# Minibinder design against a rainbow trout beta-adaptin appendage domain

The binder covered a broad face of the target, made of beta strands with exposed hydrophobic side chains and bordered by loops and short helical stretches. The target was the beta-adaptin appendage C-terminal subdomain domain-containing protein of Oncorhynchus mykiss, and the binder was a 63-residue minibinder. All structures were computed, and every binding outcome is a prediction from a modeled interface rather than a measurement.

Target sequence: MTSPFPSLCPLPLSLTPLFSSSSPSFSPFSECLLPEASVTVSLGVDFNDSTQAANFQLCTKEDQFSVSIQPAVGELFLPATMTEQDFRKEQGKLLGMNESSATITMAAENTTRQPISRQVATVANLGVVPSGQDNIHRFAGKTASSGALVLVTVELRELSAALITINTEKSVMGPMLLRDLKRALARA

Starting binder: MKIEVRHRRGRIQIKITPESPEPVVIRLLASGNGIWRIDDPDDDLDSLDPGSPLRIVDVERPN

Predicted starting complex, target first:
């Protein structure tokens, strides 16, 4: 009688499947794990400029674990660089339905350039656009999938007031970003 | 089984730690929004764009 071989991996350890965004798909990814050892599986998802959730299930013989990943809208942007003159030119093409704005009372910690820029970078991953005026802070980016411009202006006013303006052709994303920026910058 | 999920900007790391001495086969089934790919496990989520917070996802187990 021959010694039994350890049968720890009944299938290949990985597959390279291609998932479709137009319909649900199932793609096997099998990993054989030794006891007490850990493994990291790395996945990527292109959200297609949408905040709708991406879902997956991890299935074993006995269990099914569900995971749902809903991106914040700011996770859908990449930073862009441009001059103030180009910013104003592009902003002028993105008025009306492509513009969202709100006035807020700024939190005390968010009344100078560096804290404002840090909050905008954290929320939306936008690049800084130089401004000739100390009270106007401009930021620019592009959506990760289609490359559509996203322009943000934070204009400081009296009594800790500020006007936040979003300009983008992605009319659904603009109001979502405005909501997130108000939450990050405003007095609680 | 312990499952920890971290994600940032569409990159997802799933750390899987079995809690028993028996080997296990895990299948991943994806649905919903997005086009999915398998990334290089050597990518470092923490080095991606430091402006965005790293998100940790609660994994729901079946009842």

Each mutant was made from, and compared with, the best binder up to that point, called the working design. All changes were in the binder.

Mutant 1. P18A, I35P, D43P and E60P, compared with the working design, produced about equivalent predicted binding. All lay in loops. Binder A18 kept the proline's contact with target L33 and added backbone hydrogen bonds to target E36 and A37. Binder P35 still bonded to target D46 but left S21, while binder P60, lacking an amide hydrogen, lost the backbone bond to target S66. Position 43 had no steady contact either way. Gains and losses may have canceled, and the starting binder remained the working design.

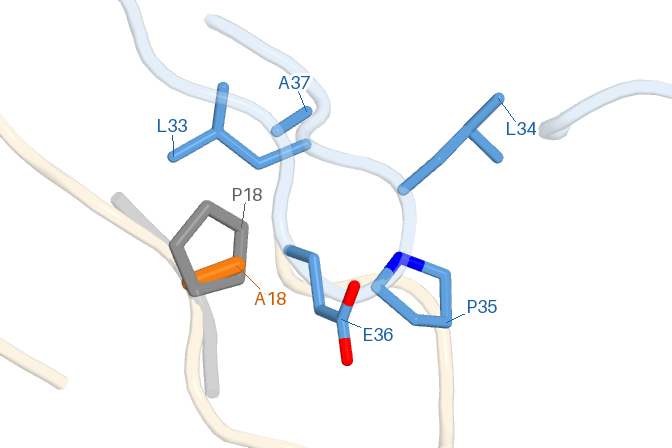
P18A beside target L33, E36 and A37, with the old side chain in gray, the new one in orange and target residues in blue. Here and below, any dashes link polar atoms that lie close in one sampled model; only those that persist from model to model count as bonds in the text.

Mutant 2. I3Y, I14T, R27K and L28R gave a large predicted advantage to the working design. The mutant could not be placed confidently on the target. Binder I3, I14 and L28, all in strands, had shared target L58, and the latter two also touched target L43 and F56. Bringing polar or charged groups into this hydrophobic patch was a likely cost. R27K kept the charge at a position that had bonded through its backbone to target C59.

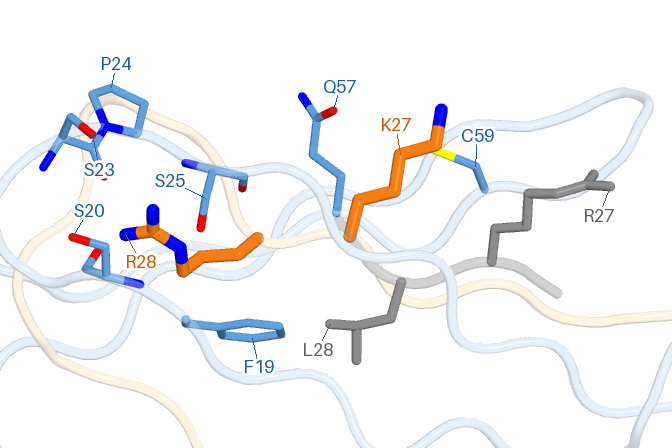
L28R and R27K overlaid on the working design's pose, near target F19, Q57 and C59.

Mutant 3. In this model, I12R, I38Y, G51A and E60P appeared to leave the binder far worse at binding. No reliable pose emerged. Binder I12, in the second strand, had rested against target L43, F56 and I69, a poor environment for a charged arginine. Binder I38 had touched target P17, and G51 had bonded to target T122. E60P had been tolerated in mutant 1, so the other changes were likelier causes.

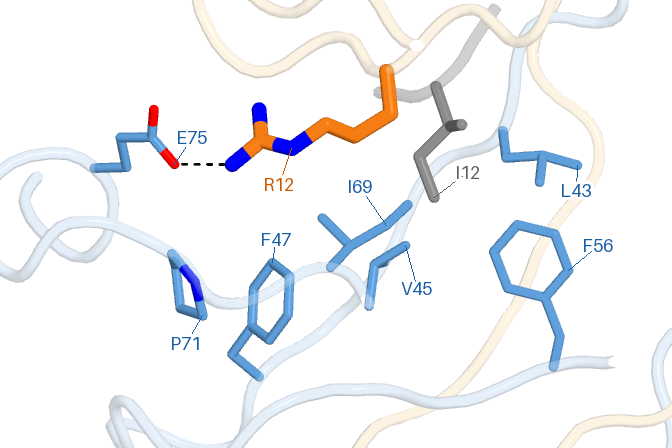
I12R among target L43, V45, F56 and I69.

Mutant 4. Next to the working design, the I3W, R11E and G34F mutant was predicted to bind much worse. Its position on the target was uncertain. Tryptophan may have been too large for the space binder I3 filled against target L58 and F65, and phenylalanine may have crowded the loop where G34 skirted target S21, V45 and D46. R11E reversed a charge that had only grazed target L43.

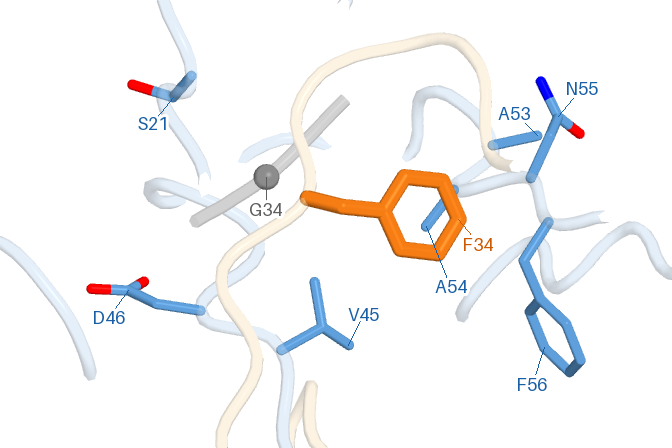
G34F overlaid on the working design's pose, near target S21, V45 and D46.

Mutant 5. Introducing G10Q, V24F, D40Y and P41H had little effect on predicted binding. Binder Q10, in the loop after the first strand, kept the backbone bond to target V45 and added a hydrogen bond to the backbone of target E75. Binder F24 touched target L11 and L33 but gave up valine's backbone bond to L33 and its contact with T60. Binder positions 40 and 41 stayed peripheral. The changes were not kept.

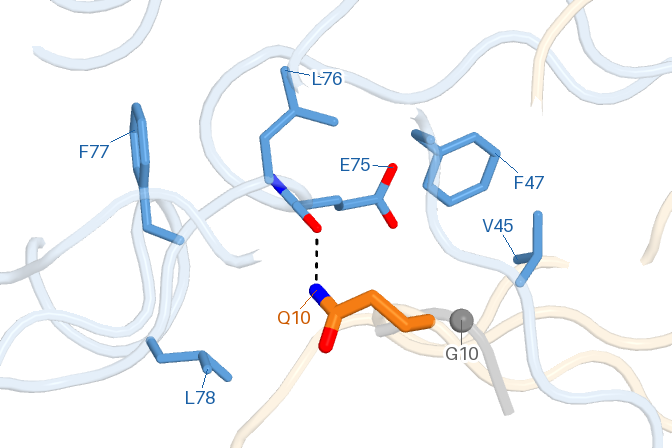
G10Q near target V45, F47 and E75.

Mutant 6. L29D, A30V, I38Q and P62L produced tighter predicted binding than the working design. In the third strand, binder V30 settled against target F26, which alanine had only brushed. Near the C-terminus, binder L62 added a backbone bond to target Q64 and contact with S66. Binder D29 kept its backbone bond to target Q57 but lost F26 and C59, and binder Q38 left target P17. The added contacts at 30 and 62 plausibly outweighed these losses, though no change was tested alone. All four were carried forward.

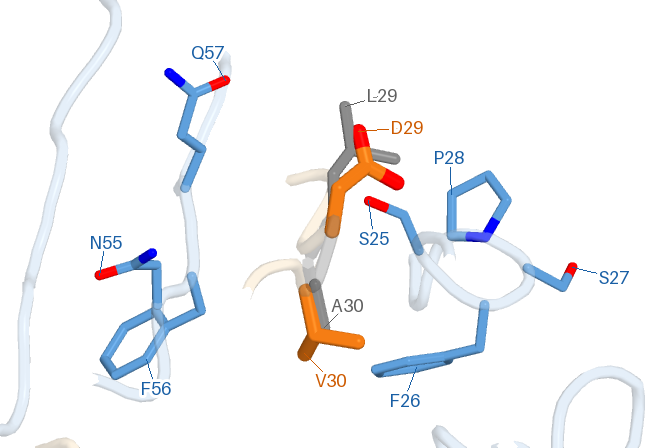
L29D and A30V beside target F26, F56 and Q57.

Mutant 7. Q13A, L28I and D39F tied with the working design in predicted binding. Binder A13 largely withdrew from target T40. Binder I28 stayed against target F26 and F56 but lost F29, L43 and L58. Binder F39 kept the backbone bond to target S42 and traded a hydrogen bond to G44 for packing. The contacts did not explain why these losses cost so little. The working design stayed as it was.

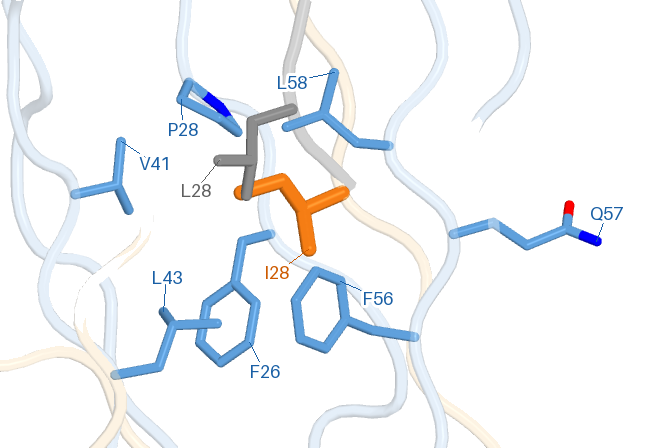
L28I among target F26, L43, F56 and L58.

Mutant 8. In this model, G10F, I26W and G32T appeared to make the binder better at binding. Binder F10 kept glycine's backbone bond and laid its ring against target V45, D46, F47, L76 and A144. In the third strand, binder W26 extended isoleucine's contacts with target L33 and L58 to F29, E31, V39 and V41, and added a hydrogen bond to the E31 backbone. Binder T32 met target V45 and A54, where glycine had offered little. Burying more hydrophobic surface was the likely benefit, and this mutant became the working design.

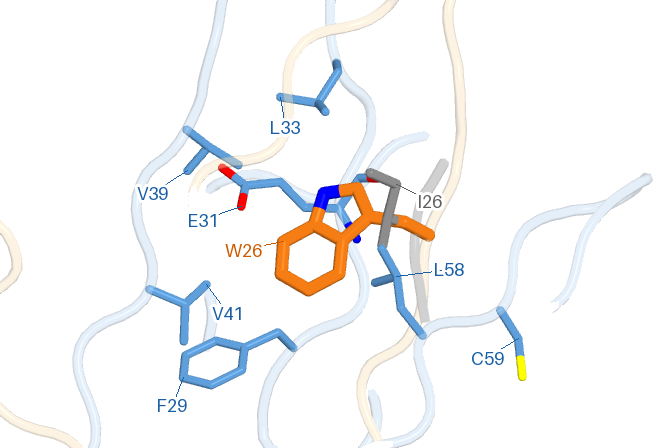
I26W among target F29, E31, L33, V39, V41 and L58.

Mutant 9. Next to the working design, the I3F, W26I, R27M and R37I mutant was predicted to bind worse. Restoring isoleucine at binder position 26 shrank its packing to target L33 and L58 and removed the extra bond to E31. Binder I37 lost the backbone bond to target G44, whereas F3 and M27 kept their main contacts. The result was consistent with a useful tryptophan but did not isolate it.

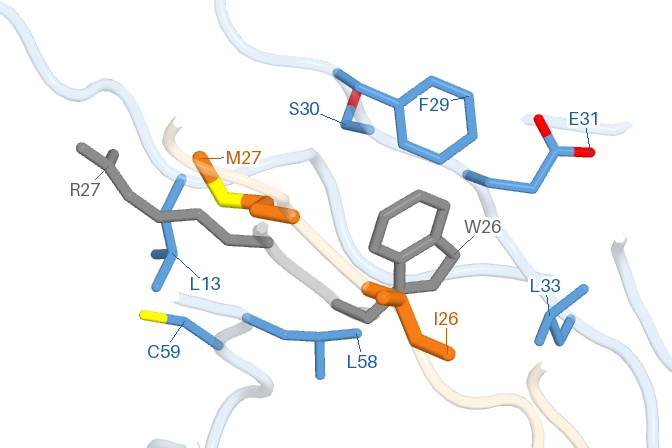
W26I and R27M near target F29, S30, E31, L33 and C59.

Mutant 10. Introducing F10G, I12V and I14V impaired predicted binding. Binder G10 retained only the backbone bond to target V45, giving up the ring's packing around target F47 and L76. Both valines preserved the second strand's backbone pairing, though binder V12 exchanged target V45 and F56 for L43, and V14 picked up F56. With the backbone bonds intact, reduced hydrophobic bulk was the likely cause.

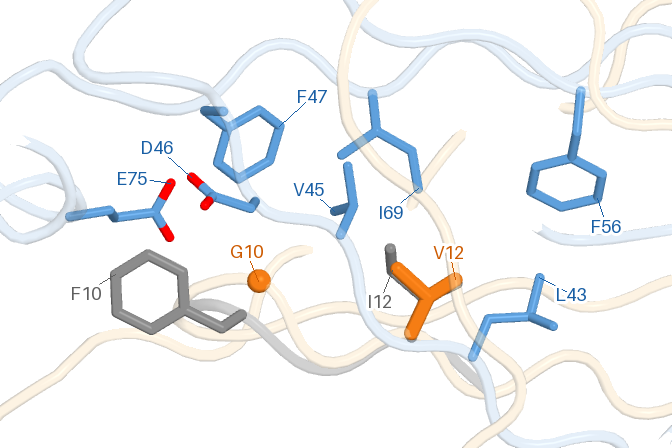
F10G and I12V near target L43, V45, F47 and F56.

Mutant 11. P18N, V25P and G34H produced much looser predicted binding than the working design. Binder N18 gained hydrogen bonds along target L33 to A37, and binder H34 gained contacts with target D46 and A54. However, binder P25 lost valine's hold on target C32, and binder R9 and F10 lost target E75 and V45, respectively. Proline suits a strand poorly and may have distorted the third one.

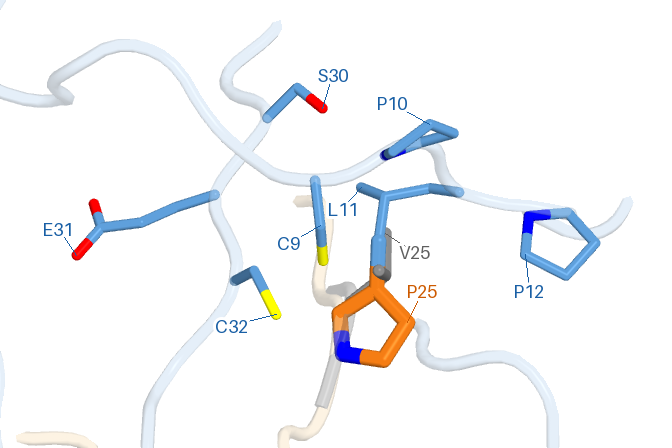
V25P beside target S30, E31 and C32.

Mutant 12. I14L, I16T and L62M left a large predicted advantage with the working design. The model found no dependable placement. Binder I16 had lain against target L33, V39 and L58, where threonine would bring less bulk and a hydroxyl. Binder I14 had paired with target V41, and leucine favors strands less than isoleucine does. L62M altered the contact point with target Q64 and S66. The individual effects could not be separated.

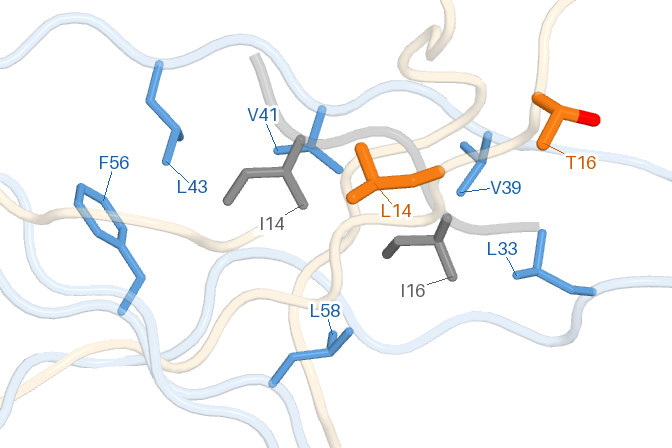
I16T and I14L overlaid on the working design's pose, near target L33, V39, V41 and L58.

Mutant 13. In this model, K15Q, L28T and V30E appeared to leave the binder far worse at binding. The pose shifted. Binder T28 kept target F29 but lost L58, binder E30 lost valine's packing against target P28 and F56, and binder Q15 slipped from target S38. Since isoleucine at 28 had also lost target L58 in a mutant that tied, polarity at 28 and 30 seemed a better explanation than that contact alone.

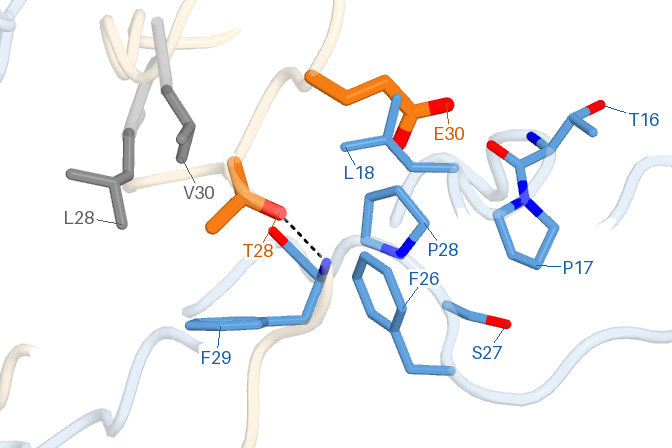
L28T and V30E near target F26, P28 and F29.

Mutant 14. Next to the working design, the F10K, D39T, P53R and R61H mutant was predicted to bind far worse. The binder moved on the target. Binder K10 reached target F47 and E75 but lost the ring's packing on V45, L76 and A144. Binder T39 lost the bonds to target S42 and G44, and binder H61 lost the salt bridge to target D63. Binder R53 remained marginal. Losing several separate anchors probably allowed the shift.

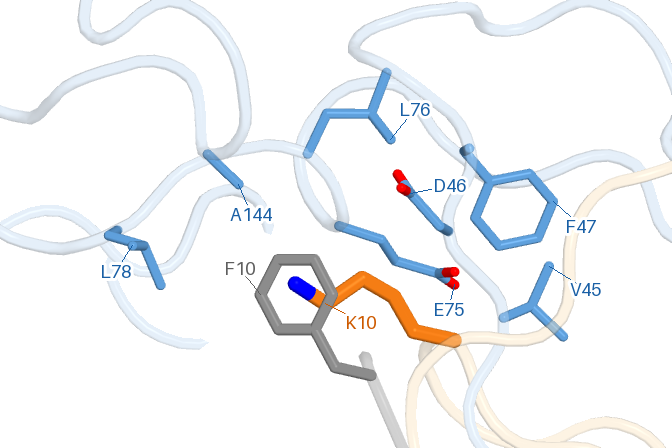
F10K near target V45, F47, E75 and L76.

Mutant 15. Introducing M1Q, V25I and D40S severely impaired predicted binding. No trustworthy pose was obtained. Binder M1 had covered target T60 and F65, V25 had touched target C32, and D40 had bonded through its backbone to target S42. A polar glutamine may have suited F65 less than methionine did, but the earlier contacts did not explain so large a loss from modest changes.

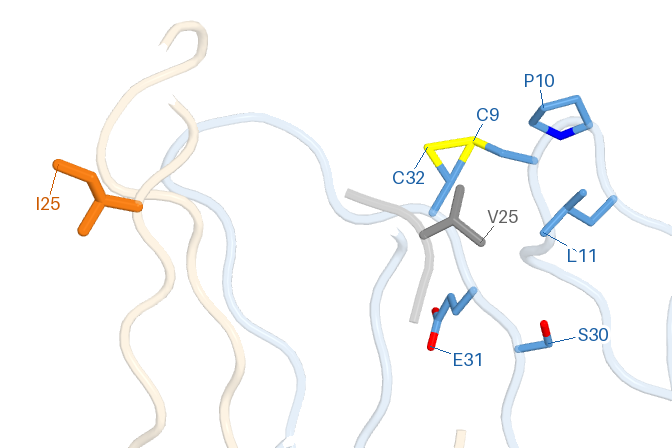
V25I overlaid on the working design's pose, near target P10, E31 and C32.

Mutant 16. V25Y, D39I, D58E and E60D produced much looser predicted binding than the working design. The pose was displaced. Binder Y25 still touched target C32 and binder E58 reached target K61, but binder I39 lost target S42 and G44, and binder D60 lost target S66. Hydrophobic F39 had kept its backbone bond in mutant 7, so the lost pairing may have mattered more than the lost charge.

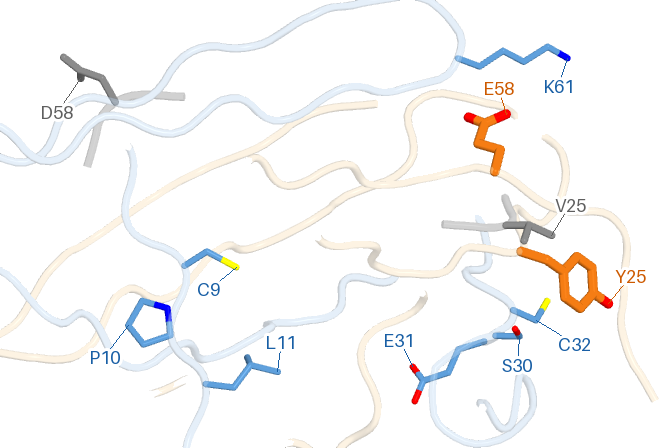
V25Y and D58E near target E31, C32 and K61.

Mutant 17. H7M, I16V and I35R gave the working design the advantage in predicted binding. Binder M7, in the first strand, added target F47 to its contact with I69, and binder R35 added target F19 and S21. The shorter binder V16 kept target L33 but no longer packed against V39 or L58, while binder R9 lost target E75. These losses probably outweighed the additions.

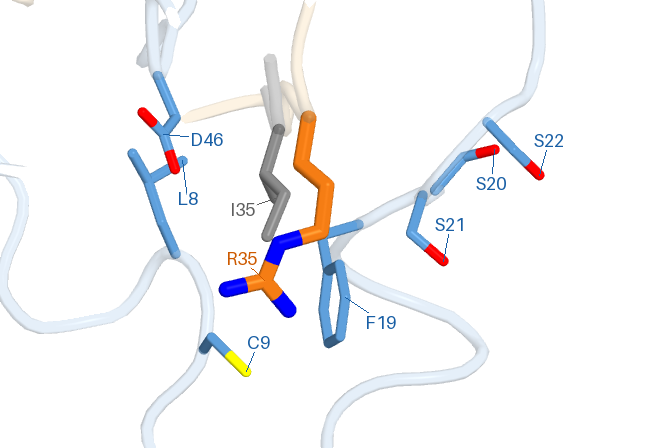
I35R near target F19, S21 and D46.

Mutant 18. In this model, H7M, Q13I and V59I appeared to make the binder far worse at binding. Binder M7 again touched target F47 and I69, and binder I59 kept valine's contacts with target F65 and V67. Binder I13 lost target T40 and glutamine's hydrogen bond to S42, and binder I35 lost its backbone pairing with target D46. These modest differences did not account well for the size of the drop.

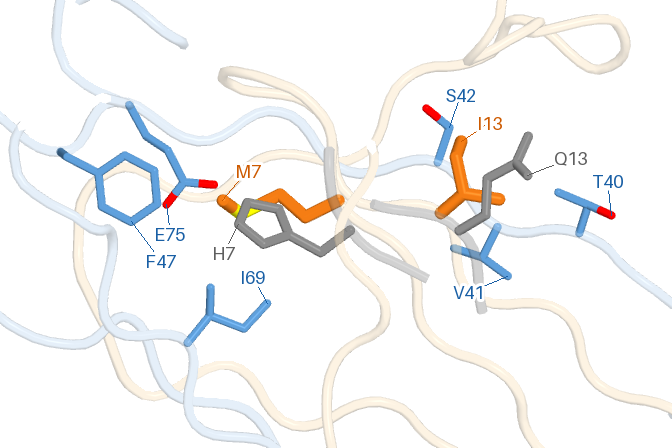
Q13I and H7M near target T40, S42, F47 and I69.

The best design overall was mutant 8, predicted to bind far better than the start through a confidently modeled interface. It carried G10F, I26W, L29D, A30V, G32T, I38Q and P62L.

Final binder: MKIEVRHRRFRIQIKITPESPEPVVWRLDVSTNGIWRQDDPDDDLDSLDPGSPLRIVDVERLN

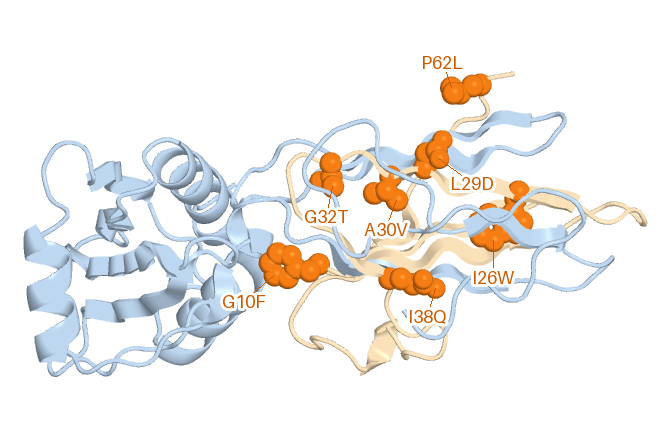
The final complex, with the target in pale blue, the binder in pale orange and side chains that differ from the start as orange spheres.

The predictions favored a binder that paired its backbone extensively with the target and covered the hydrophobic surface in between. Binder positions 12, 14 and 16 paired with target L43, V41 and V39, the third strand with target F29 to L33 and N55 to C59, and positions 60 and 62 with target S66 and Q64. Because changes always came in groups, the preferences at single positions were inferences.

Large aromatics were favored at binder position 10, against target F47 and L76, and at 26, among target F29, L33, V39, V41 and L58. Branched aliphatic side chains suited binder positions 3, 12, 14, 16, 28 and 30, and threonine at 32 and leucine at 62 added packing. At the margins, the favored design used binder R9 and R55 against target E75, R61 against target D63, and Q13 and D39 against target S42.

The predictions argued against polar or charged side chains at binder positions 12, 14, 16, 28 and 30, and against shortening the isoleucines of the second strand. Every mutant that placed an aromatic at 3, enlarged G34 or replaced V25 was also predicted to bind worse, so the models supported added bulk only where the target offered room for it.